# Side-chain substitutions in a minibinder against a RICIN domain-containing protein

A protein surface that mixes aromatic rings with carboxylates, amides and exposed backbone poses a double problem: a binder must cover the rings without burying polar groups that lack a partner. The site examined here, on a RICIN domain-containing protein from Alteromonadaceae, was such a surface, and the binder was a helical protein of 78 residues.

Target sequence: MHLIWRAACVICLGLYGDLARAIDNGVYTIQSVHSGKLIEVGGANTADGANVNQWPANNHNTQKWMITLQSDGYYSVINLNSGKALEVFDWSTANGANVVQYEDNGLASQRWQINELGNGTVNFINKHSGKALDLYGFDTSDGANIAQWDYWGGDAQHWQLSKLANVEGAPWDPSTTNGSVSHWPLTGSLVTHDPTLG

Starting binder sequence: MSEGRAEYIAEHAVLAYEEGTEEDIRGLEAQLALIDSEDLEEAIEVLFENADDPEEAEEIREYLEEQYEEEQERLRRA

Co-folded model of the target and the binder:
């Protein structure tokens, strides 16, 4: 059971991980509550700075994200295709600032608080900017952009996580299907993104 | 309508008017499809509350009202 928390819940997660309601480490799709479409990196692009958008579900690794709790109590969100982290571009704190993928460097622009909102939905709040992951303008079209914006609770700032796989070392959950995915490597591209391995 | 939503719409209207990228315009159109005329008036109120220049705010209001009417016509024809 996850609790919906604001900034104060981040402190609780940092002190007592087993007391906070946390998202299990795992591989997920991230679906907009507003559009029903999934967050992806367009064109299977693996470059730093490649744009993040939405697209109908297609079961490609570009729409799959490894979400793992980090030692700072925030989550990394790593694209399964590229091995790169979801990031607010250029350290921006502005509304409308773009969200991209970039080589995982552990810095605050690539770290996210994930708060349960009930009914299986979450928000993502950027550690650096304090702003929410946002489907820009509530645009429901294919390829519509993902950006950040002040959180106000609109459905374009709410996301449904669907777990596809456990991450190696995560607690086993007997209620899931018999899937266990090695944390390293899940794809040939993931080895380079683990800062703990150097 | 919540104040946060009114601010969201007002700021999108400014972006669409001033920057005019395809993304900005689509974002504004998507927002206008979701609201009624009372919501539009609330967003316009926020536009004027936040404006540095009242004459520019009036230009953006006219733009916003034109975009709303176009979107309502599109919805009626859909």
């Amino acid at each position: 059971m996850h609790l919906i928390w604001r900034a104060a819940c981040v402190i609780c997660l940092g002190l007592y991980g087993d007391l906070a309601r946390a998202i299990d480490n795992g591989v997920y799709t991230i679906q907009s509550v507003h559009s029903g479409k999934l967050i992806e990196v367009g064109g299977a692009n693996t470059a730093d700075g490649a744009n993040v958008n939405q697209w109908p579900a297609n079961n490609h690794n570009t729409q799959k994200w490894m979400i793992t709790l980090q030692s700072d109590g925030y989550y990394s969100v790593i694209n399964l295709n590229s091995g790169k982290a979801l990031e607010v571009f250029d350290w921006s704190t502005a509304n409308g600032a773009n969200v991209v993928q970039y080589e995982d460097n552990g810095l605050a622009s690539q770290r996210w608080q994930i708060n349960e909102l009930g009914n299986g939905t979450v928000n993502f709040i950027n550690k650096h900017s304090g702003k929410a992951l946002d489907l820009y303008g509530f645009d429901t079209s294919d390829g519509a952009n993902i950006a950040q914006w002040d959180y106000w609770g609109g459905d374009a700032q709410h996301w449904q996580l669907s777990k596809l796989a456990n991450v190696e070392g995560a607690p086993w959950d007997p209620s899931t299907t018999n899937g266990s995915v090695s944390h390293w490597p899940l794809t040939g591209s993931l080895v380079t993104h683990d800062p703990t391995l150097g | 309508m919540s104040e946060g939503r009114a601010e969201y719409i007002a700021e999108h209207a400014v972006l669409a008017y001033e920057e005019g990228t395809e993304e900005d315009i689509r974002g504004l159109e998507a927002q206008l499809a979701l609201i009624d005329s009372e919501d539009l008036e609330e967003a316009i109120e926020v536009l004027f509350e936040n404006a540095d220049d009242p004459e520019e705010a009036e230009e953006i209001r006219e733009y916003l009202e034109e975009q709303y009417e176009e979107e309502q016509e599109r919805l009626r024809r859909a």

All structures and binding effects, however plausible, were computed rather than measured.

In the starting model, the binder's first two helices formed the interface. Helix 1 met the target mainly around W149 and W152, while helix 2 lay along the target loop from Y136 to D139. Each mutant was built on and compared with the working design, meaning the best binder up to that point.

## D24W+A30S

Both substitutions lay in helix 2, where binder D24 hydrogen-bonded to target Y136 and binder A30 grazed target G137, F138 and D139. The mutant was expected to bind far more weakly than the starting design.

It could not be placed reliably on the target. A bulky indole cannot accept a hydrogen bond as aspartate does, which offered a plausible cause, although the two substitutions were not tested separately.

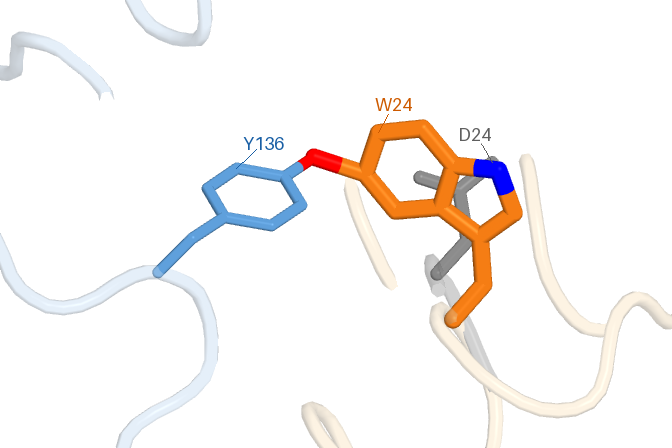
D24W beside target Y136, with the old side chain in gray, the new one in orange and the target in blue. Each close-up shows one of several predicted models, with close polar atoms joined by dashes; the description keeps to bonds found in a majority of the models.

## E23F+D24E+L34V

Binder E23 lay against target Y136 and hydrogen-bonded to target N145, next to the bond made by binder D24. Farther along helix 2, L34 touched target H34 and F138. In the computed evaluation, the three substitutions hurt binding severely.

No dependable binding mode emerged. Phenylalanine removed a polar group, glutamate lengthened the reach of a carboxylate and valine shortened a hydrophobic side chain; any of these could have spoiled the fit.

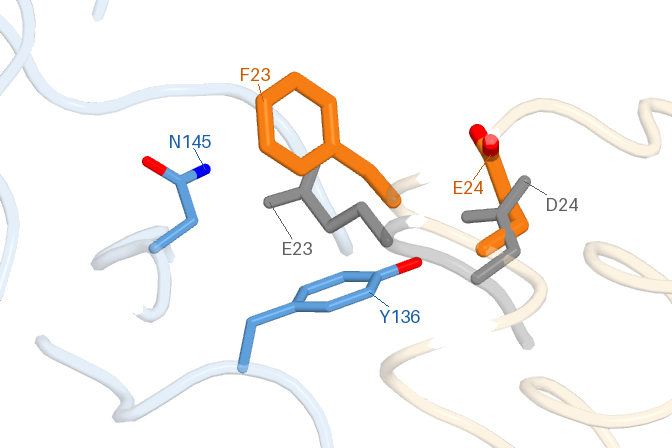
E23F and D24E with target Y136 and N145.

## H12R+E23L

H12, in binder helix 1, sat against target Y136, G137 and W149, and binder E23 contacted target Y136 and N145. When H12R+E23L was introduced, predicted binding went down sharply.

The geometry of the complex became uncertain. A long, charged arginine may have fitted poorly where a compact ring had met two aromatics, and leucine offered no polar partner for target N145.

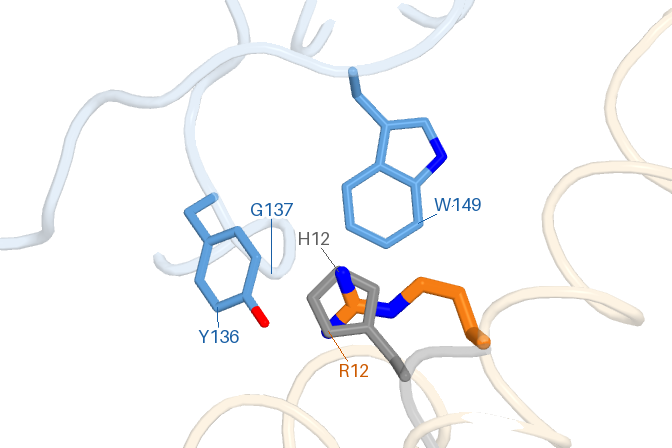
H12R with target Y136, G137 and W149.

## E19Y+E23Q+A30S

Binder E19, in helix 1, had no consistent contact with the target. Binder E23 engaged target Y136 and N145, and binder A30 skimmed the target loop. Set against the starting design, the mutant was superior in modelled binding, and it became the working design.

Binder Q23 still rested on Y136 and N145 but lacked the hydrogen bond, Y19 found no lasting partner, and S30 remained marginal. The contacts thus did not explain the gain. Removing two negative charges might have eased the approach to a site containing aspartates. A30S was evidently tolerable here, which pointed to D24W as the likelier liability in the first mutant.

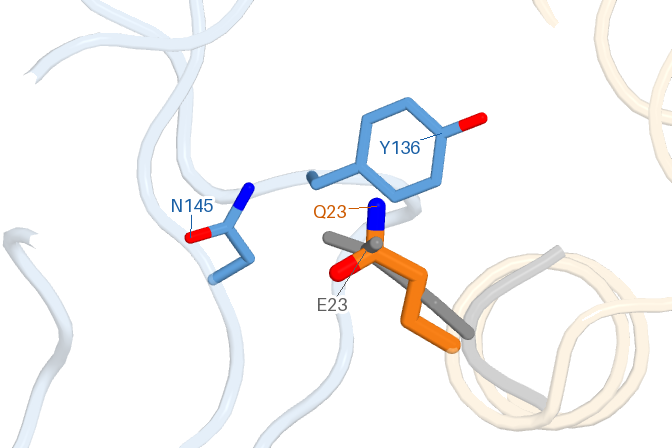
E23Q with target Y136 and N145.

## G4F+Y8E

In binder helix 1, G4 only brushed target W152. Binder Y8 nestled among target F138, W149 and W152 and hydrogen-bonded to target D134 and the backbone of G137. With G4F+Y8E, the binder was predicted to rank far below the working design.

The mutant had no well-defined position on the target. Glutamate probably sacrificed the aromatic packing while bringing a negative charge close to D134. The effect of added bulk at binder position 4 could not be separated.

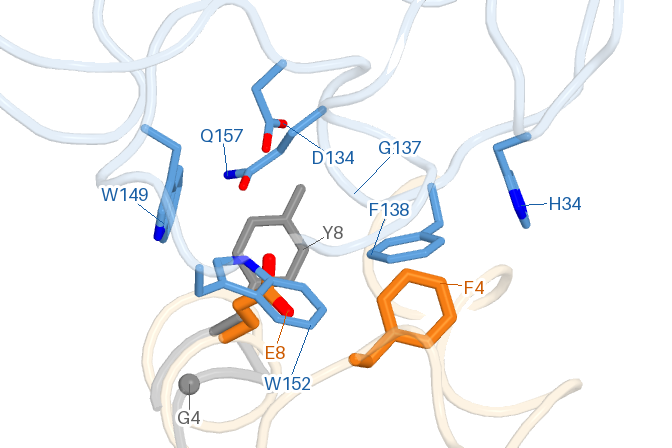
Y8E and G4F laid onto the working design's pose, near target D134, G137, F138, W149 and W152.

## Y8R+S30H

This mutant replaced binder Y8, the partner of target D134 and the surrounding aromatics, together with binder S30 at the fringe of the target loop. Modelling suggested that the pair would render the binder far less potent at binding.

No trustworthy complex was obtained. Arginine can in principle pair with aspartate and stack on tryptophan, but it may not have reproduced the shape of the rigid phenol. Histidine could also have crowded the loop.

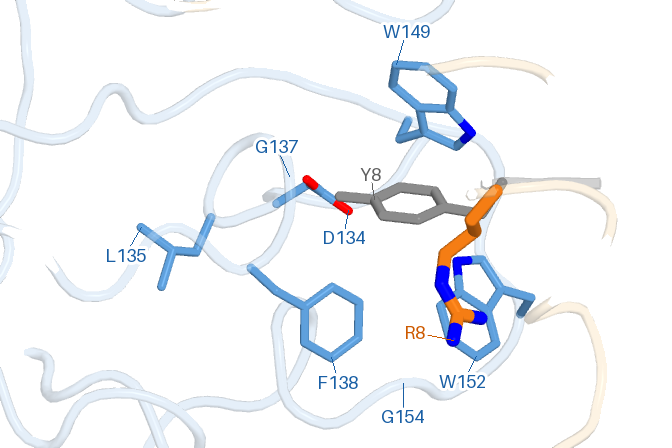
Y8R superimposed on the working design's pose, near target D134, G137, F138, W149 and W152.

## G27A+Q31A

In binder helix 2, G27 lightly touched target Y136 and G137, and Q31, one turn away, covered target G137 and F138. The double alanine mutant was expected to bind much more weakly than the working design.

Its placement was unresolved. Although alanine generally stabilizes helices, a methyl group at position 27 may have obstructed close approach to the loop, while truncation at position 31 probably gave up useful packing.

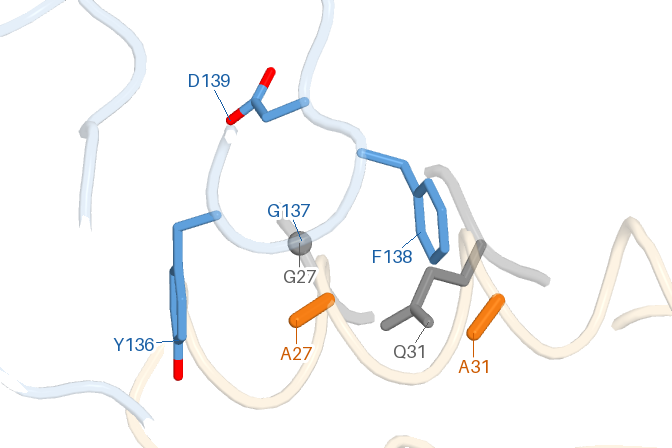
G27A and Q31A with target Y136, G137, F138 and D139.

## R5M+D24I

Binder R5, early in helix 1, leaned on target W152, and binder D24 supplied a hydrogen bond to target Y136. When binding was evaluated, R5M+D24I was predicted to impair it greatly.

The model gave no reliable interface. Tryptophan, glutamate and isoleucine at position 24 had now each accompanied a large loss. This suggested a need for the short carboxylate, although each had come with other substitutions.

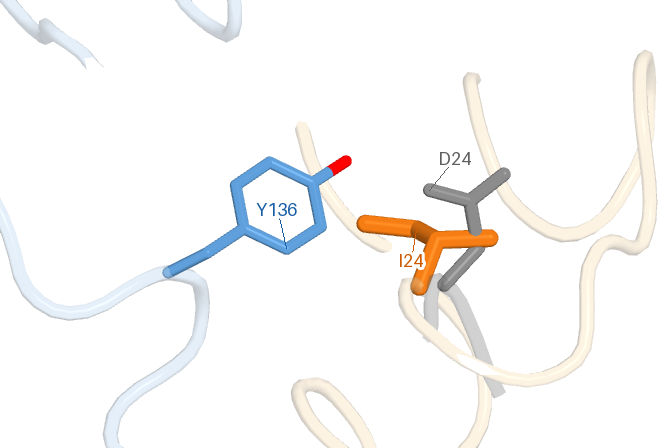
D24I laid onto the working design's pose, beside target Y136.

## S2I+Y8W

Binder S2, in the N-terminal loop, made glancing contact with target W152, while binder Y8 joined aromatic packing to hydrogen bonds with target D134 and G137. With S2I+Y8W in place, computed binding fell steeply.

No convincing arrangement was found. Aromatic character alone seemed insufficient at position 8, since tryptophan is larger than tyrosine and lacks its hydroxyl. A contribution from S2I was not excluded.

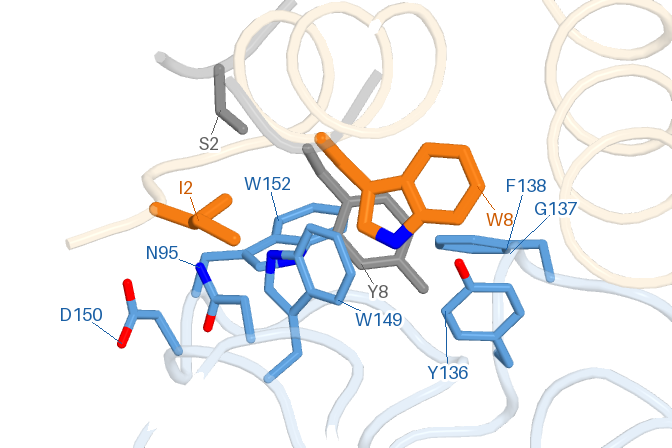
Y8W and S2I overlaid on the working design's pose, near target Y136, G137, F138, W149 and W152.

## L15F+Q31L

L15 in binder helix 1 touched target W149, and Q31 in helix 2 lay over target G137 and F138. Compared with the working design, this mutant showed superior predicted binding, and both substitutions were carried forward.

Binder F15 kept the W149 contact and also reached target Y136, while L31 retained the partners of the glutamine. The larger ring may have covered more aromatic surface, and leucine may have suited F138 better than an amide did. Neither could be credited alone.

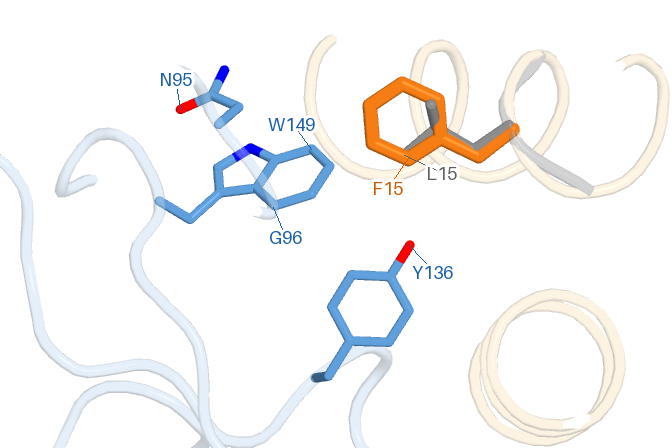
L15F with target N95, G96, Y136 and W149.

## R5W+L31T

Binder R5 contacted target W152, and the newly installed L31 contacted target G137 and F138. With R5W+L31T, the binder ranked below the working design in predicted binding.

Binder W5 touched both F138 and W152, T31 hydrogen-bonded to the G137 backbone, including through its own main chain, and binder S30 settled against F138. Additional contacts therefore did not guarantee improvement. They may have failed to repay the lost leucine packing, or the indole may have fitted awkwardly.

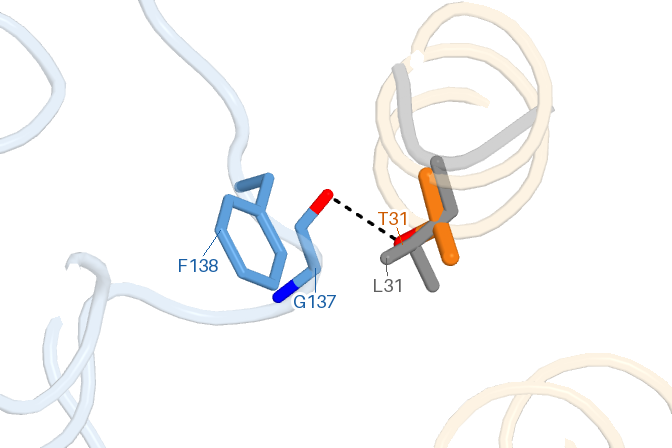
L31T with target G137 and F138.

## R5M+A43V

Methionine again replaced binder R5 beside target W152, this time with a substitution at binder A43, a helix 3 residue without persistent target contact. The pair was predicted to render the binder far more potent at binding, and the mutant became the working design.

Binder M5 spanned target F138 and W152, whereas V43 stayed out of the interface. A flexible, uncharged side chain plausibly suited these rings, though valine might have helped through the binder's own fold. The result also implicated D24I in the earlier loss with R5M+D24I.

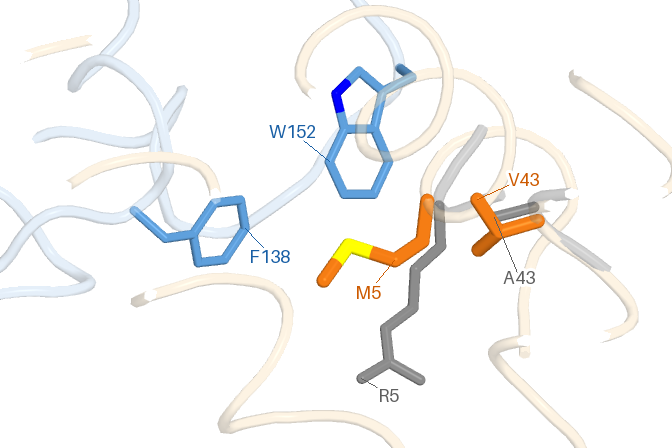
R5M and A43V, with the previous binder laid onto the new pose and target F138 and W152 drawn.

## F15P+A51E+P54E

In the updated model, binder F15 lay against target N95, W149 and H193. Binder A51, in a loop, and P54, in helix 4, had no stable target partners. The mutant was expected to bind far less tightly than the working design.

It could not be positioned with confidence. Proline probably both removed the aromatic contact and distorted helix 1, because it lacks a backbone amide hydrogen. The two added negative charges may also have contributed.

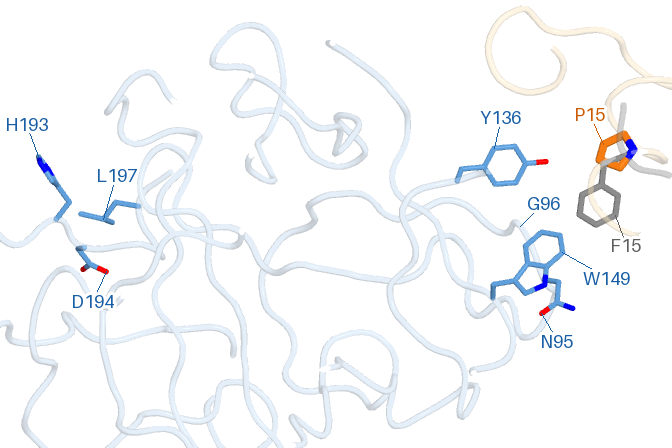
F15P with nearby target residues, including N95, Y136, W149 and H193.

## E7R+L31I

Binder E7, in helix 1, did not regularly touch the target, whereas binder L31 covered target G137 and F138. Evaluation of E7R+L31I indicated that it hurt predicted binding.

R7 gained no partner and I31 kept the same ones, so the contacts left the loss unexplained. Isoleucine and threonine both branch at the β-carbon and may have suited this helical position less well than leucine, but neither was tested alone.

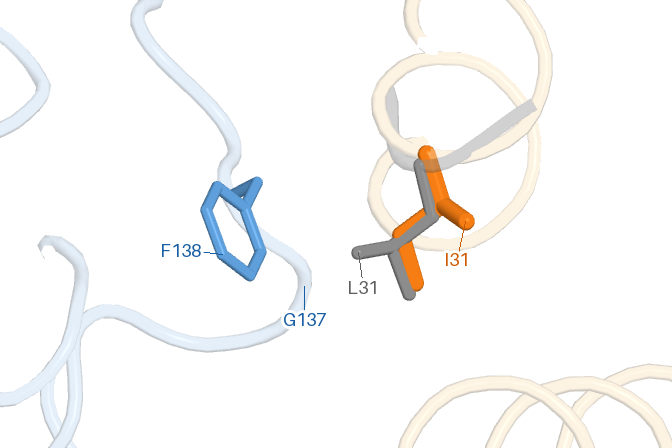
L31I beside target G137 and F138, with the previous binder laid onto the mutant's pose.

## E11I+H12L+Q23Y

Binder E11, in helix 1, hydrogen-bonded to target N95 and touched W149. Binder H12 met target Y136, G137 and W149, and binder Q23 met target Y136 and N145. When all three were replaced, modelled binding dropped greatly.

No clear bound arrangement remained. Hydrophobic replacements were apparently not beneficial everywhere: isoleucine could not keep the bond to N95, leucine lacked the flat ring, and tyrosine may have been too large.

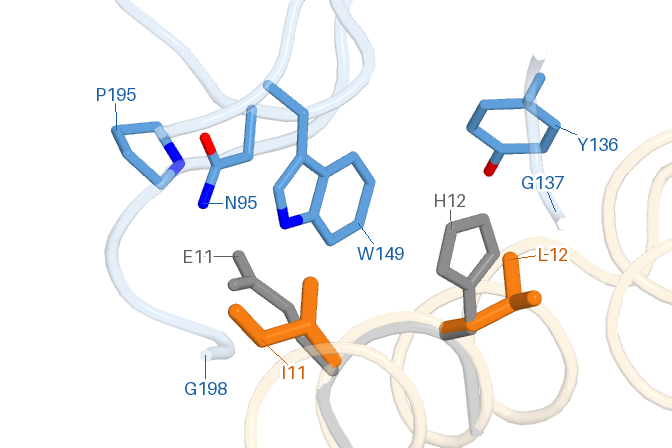
E11I and H12L laid onto the working design's pose, near target N95, Y136, G137 and W149.

## V14I+F15Y

In binder helix 1, V14 had no sustained target contact, while its neighbor F15 touched target N95, W149 and H193. Set against the working design, the mutant was practically indistinguishable in predicted binding and was not adopted.

I14 remained outside the interface. Y15 kept the packing against W149 and hydrogen-bonded to the N95 backbone but no longer rested on H193, suggesting a roughly even exchange of packing for a polar contact.

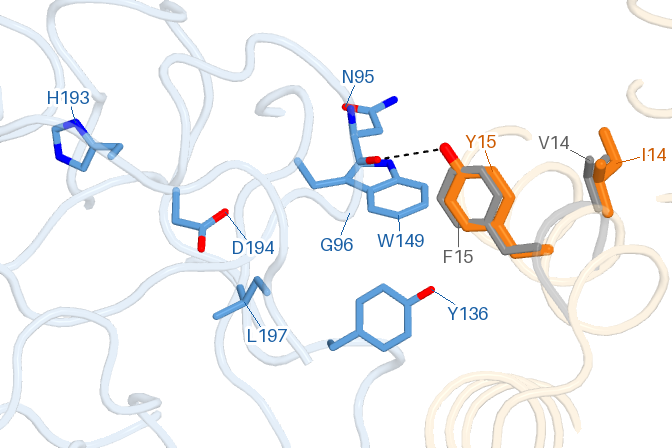
F15Y and V14I with nearby target residues, including N95, Y136, W149 and H193.

## R5M+L15F+E19Y+E23Q+A30S+Q31L+A43V

The best design overall was the one reached with R5M+A43V. It carried seven substitutions, had a confidently modelled interface and was predicted to bind far better than the starting design.

Final binder sequence: MSEGMAEYIAEHAVFAYEYGTEQDIRGLESLLALIDSEDLEEVIEVLFENADDPEEAEEIREYLEEQYEEEQERLRRA

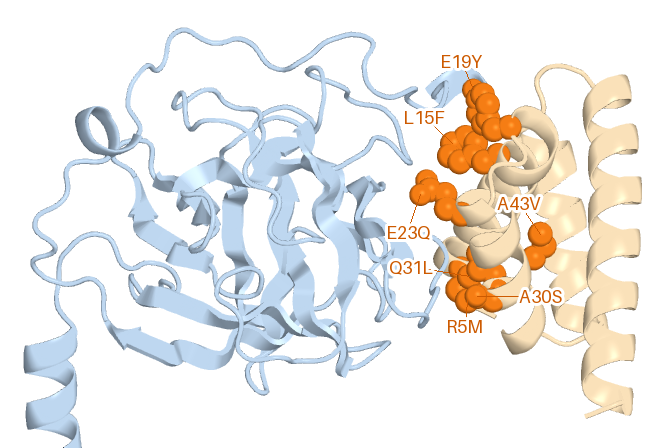
The final complex, with the target in pale blue, the binder in pale orange and side chains that differ from the start as orange spheres.

The predictions favored a binder built around Y8, whose ring lay among target F138, W149 and W152 and which hydrogen-bonded to target D134 and the backbone of L135 and G137. They also favored keeping the polar residues around it. In the final model, binder E11 bonded to target N95, binder D24 bonded to target Y136 and H193, and binder R26, which was never varied, formed a salt bridge with target D139. Binder H12 and Q23 both flanked target Y136.

Hydrophobic side chains were favored where they covered the target's rings: binder M5 on target F138 and W152, binder L31 and L34 on F138, and phenylalanine or tyrosine at binder position 15 on target W149. Binder Y19 also reached target H193 in the final model.

With the caveat that every mutant combined substitutions, the predictions argued against replacing binder Y8, H12 or D24, enlarging G27, or placing proline within helix 1. They likewise disfavored large hydrophobic residues at position 23 and small or β-branched residues at position 31.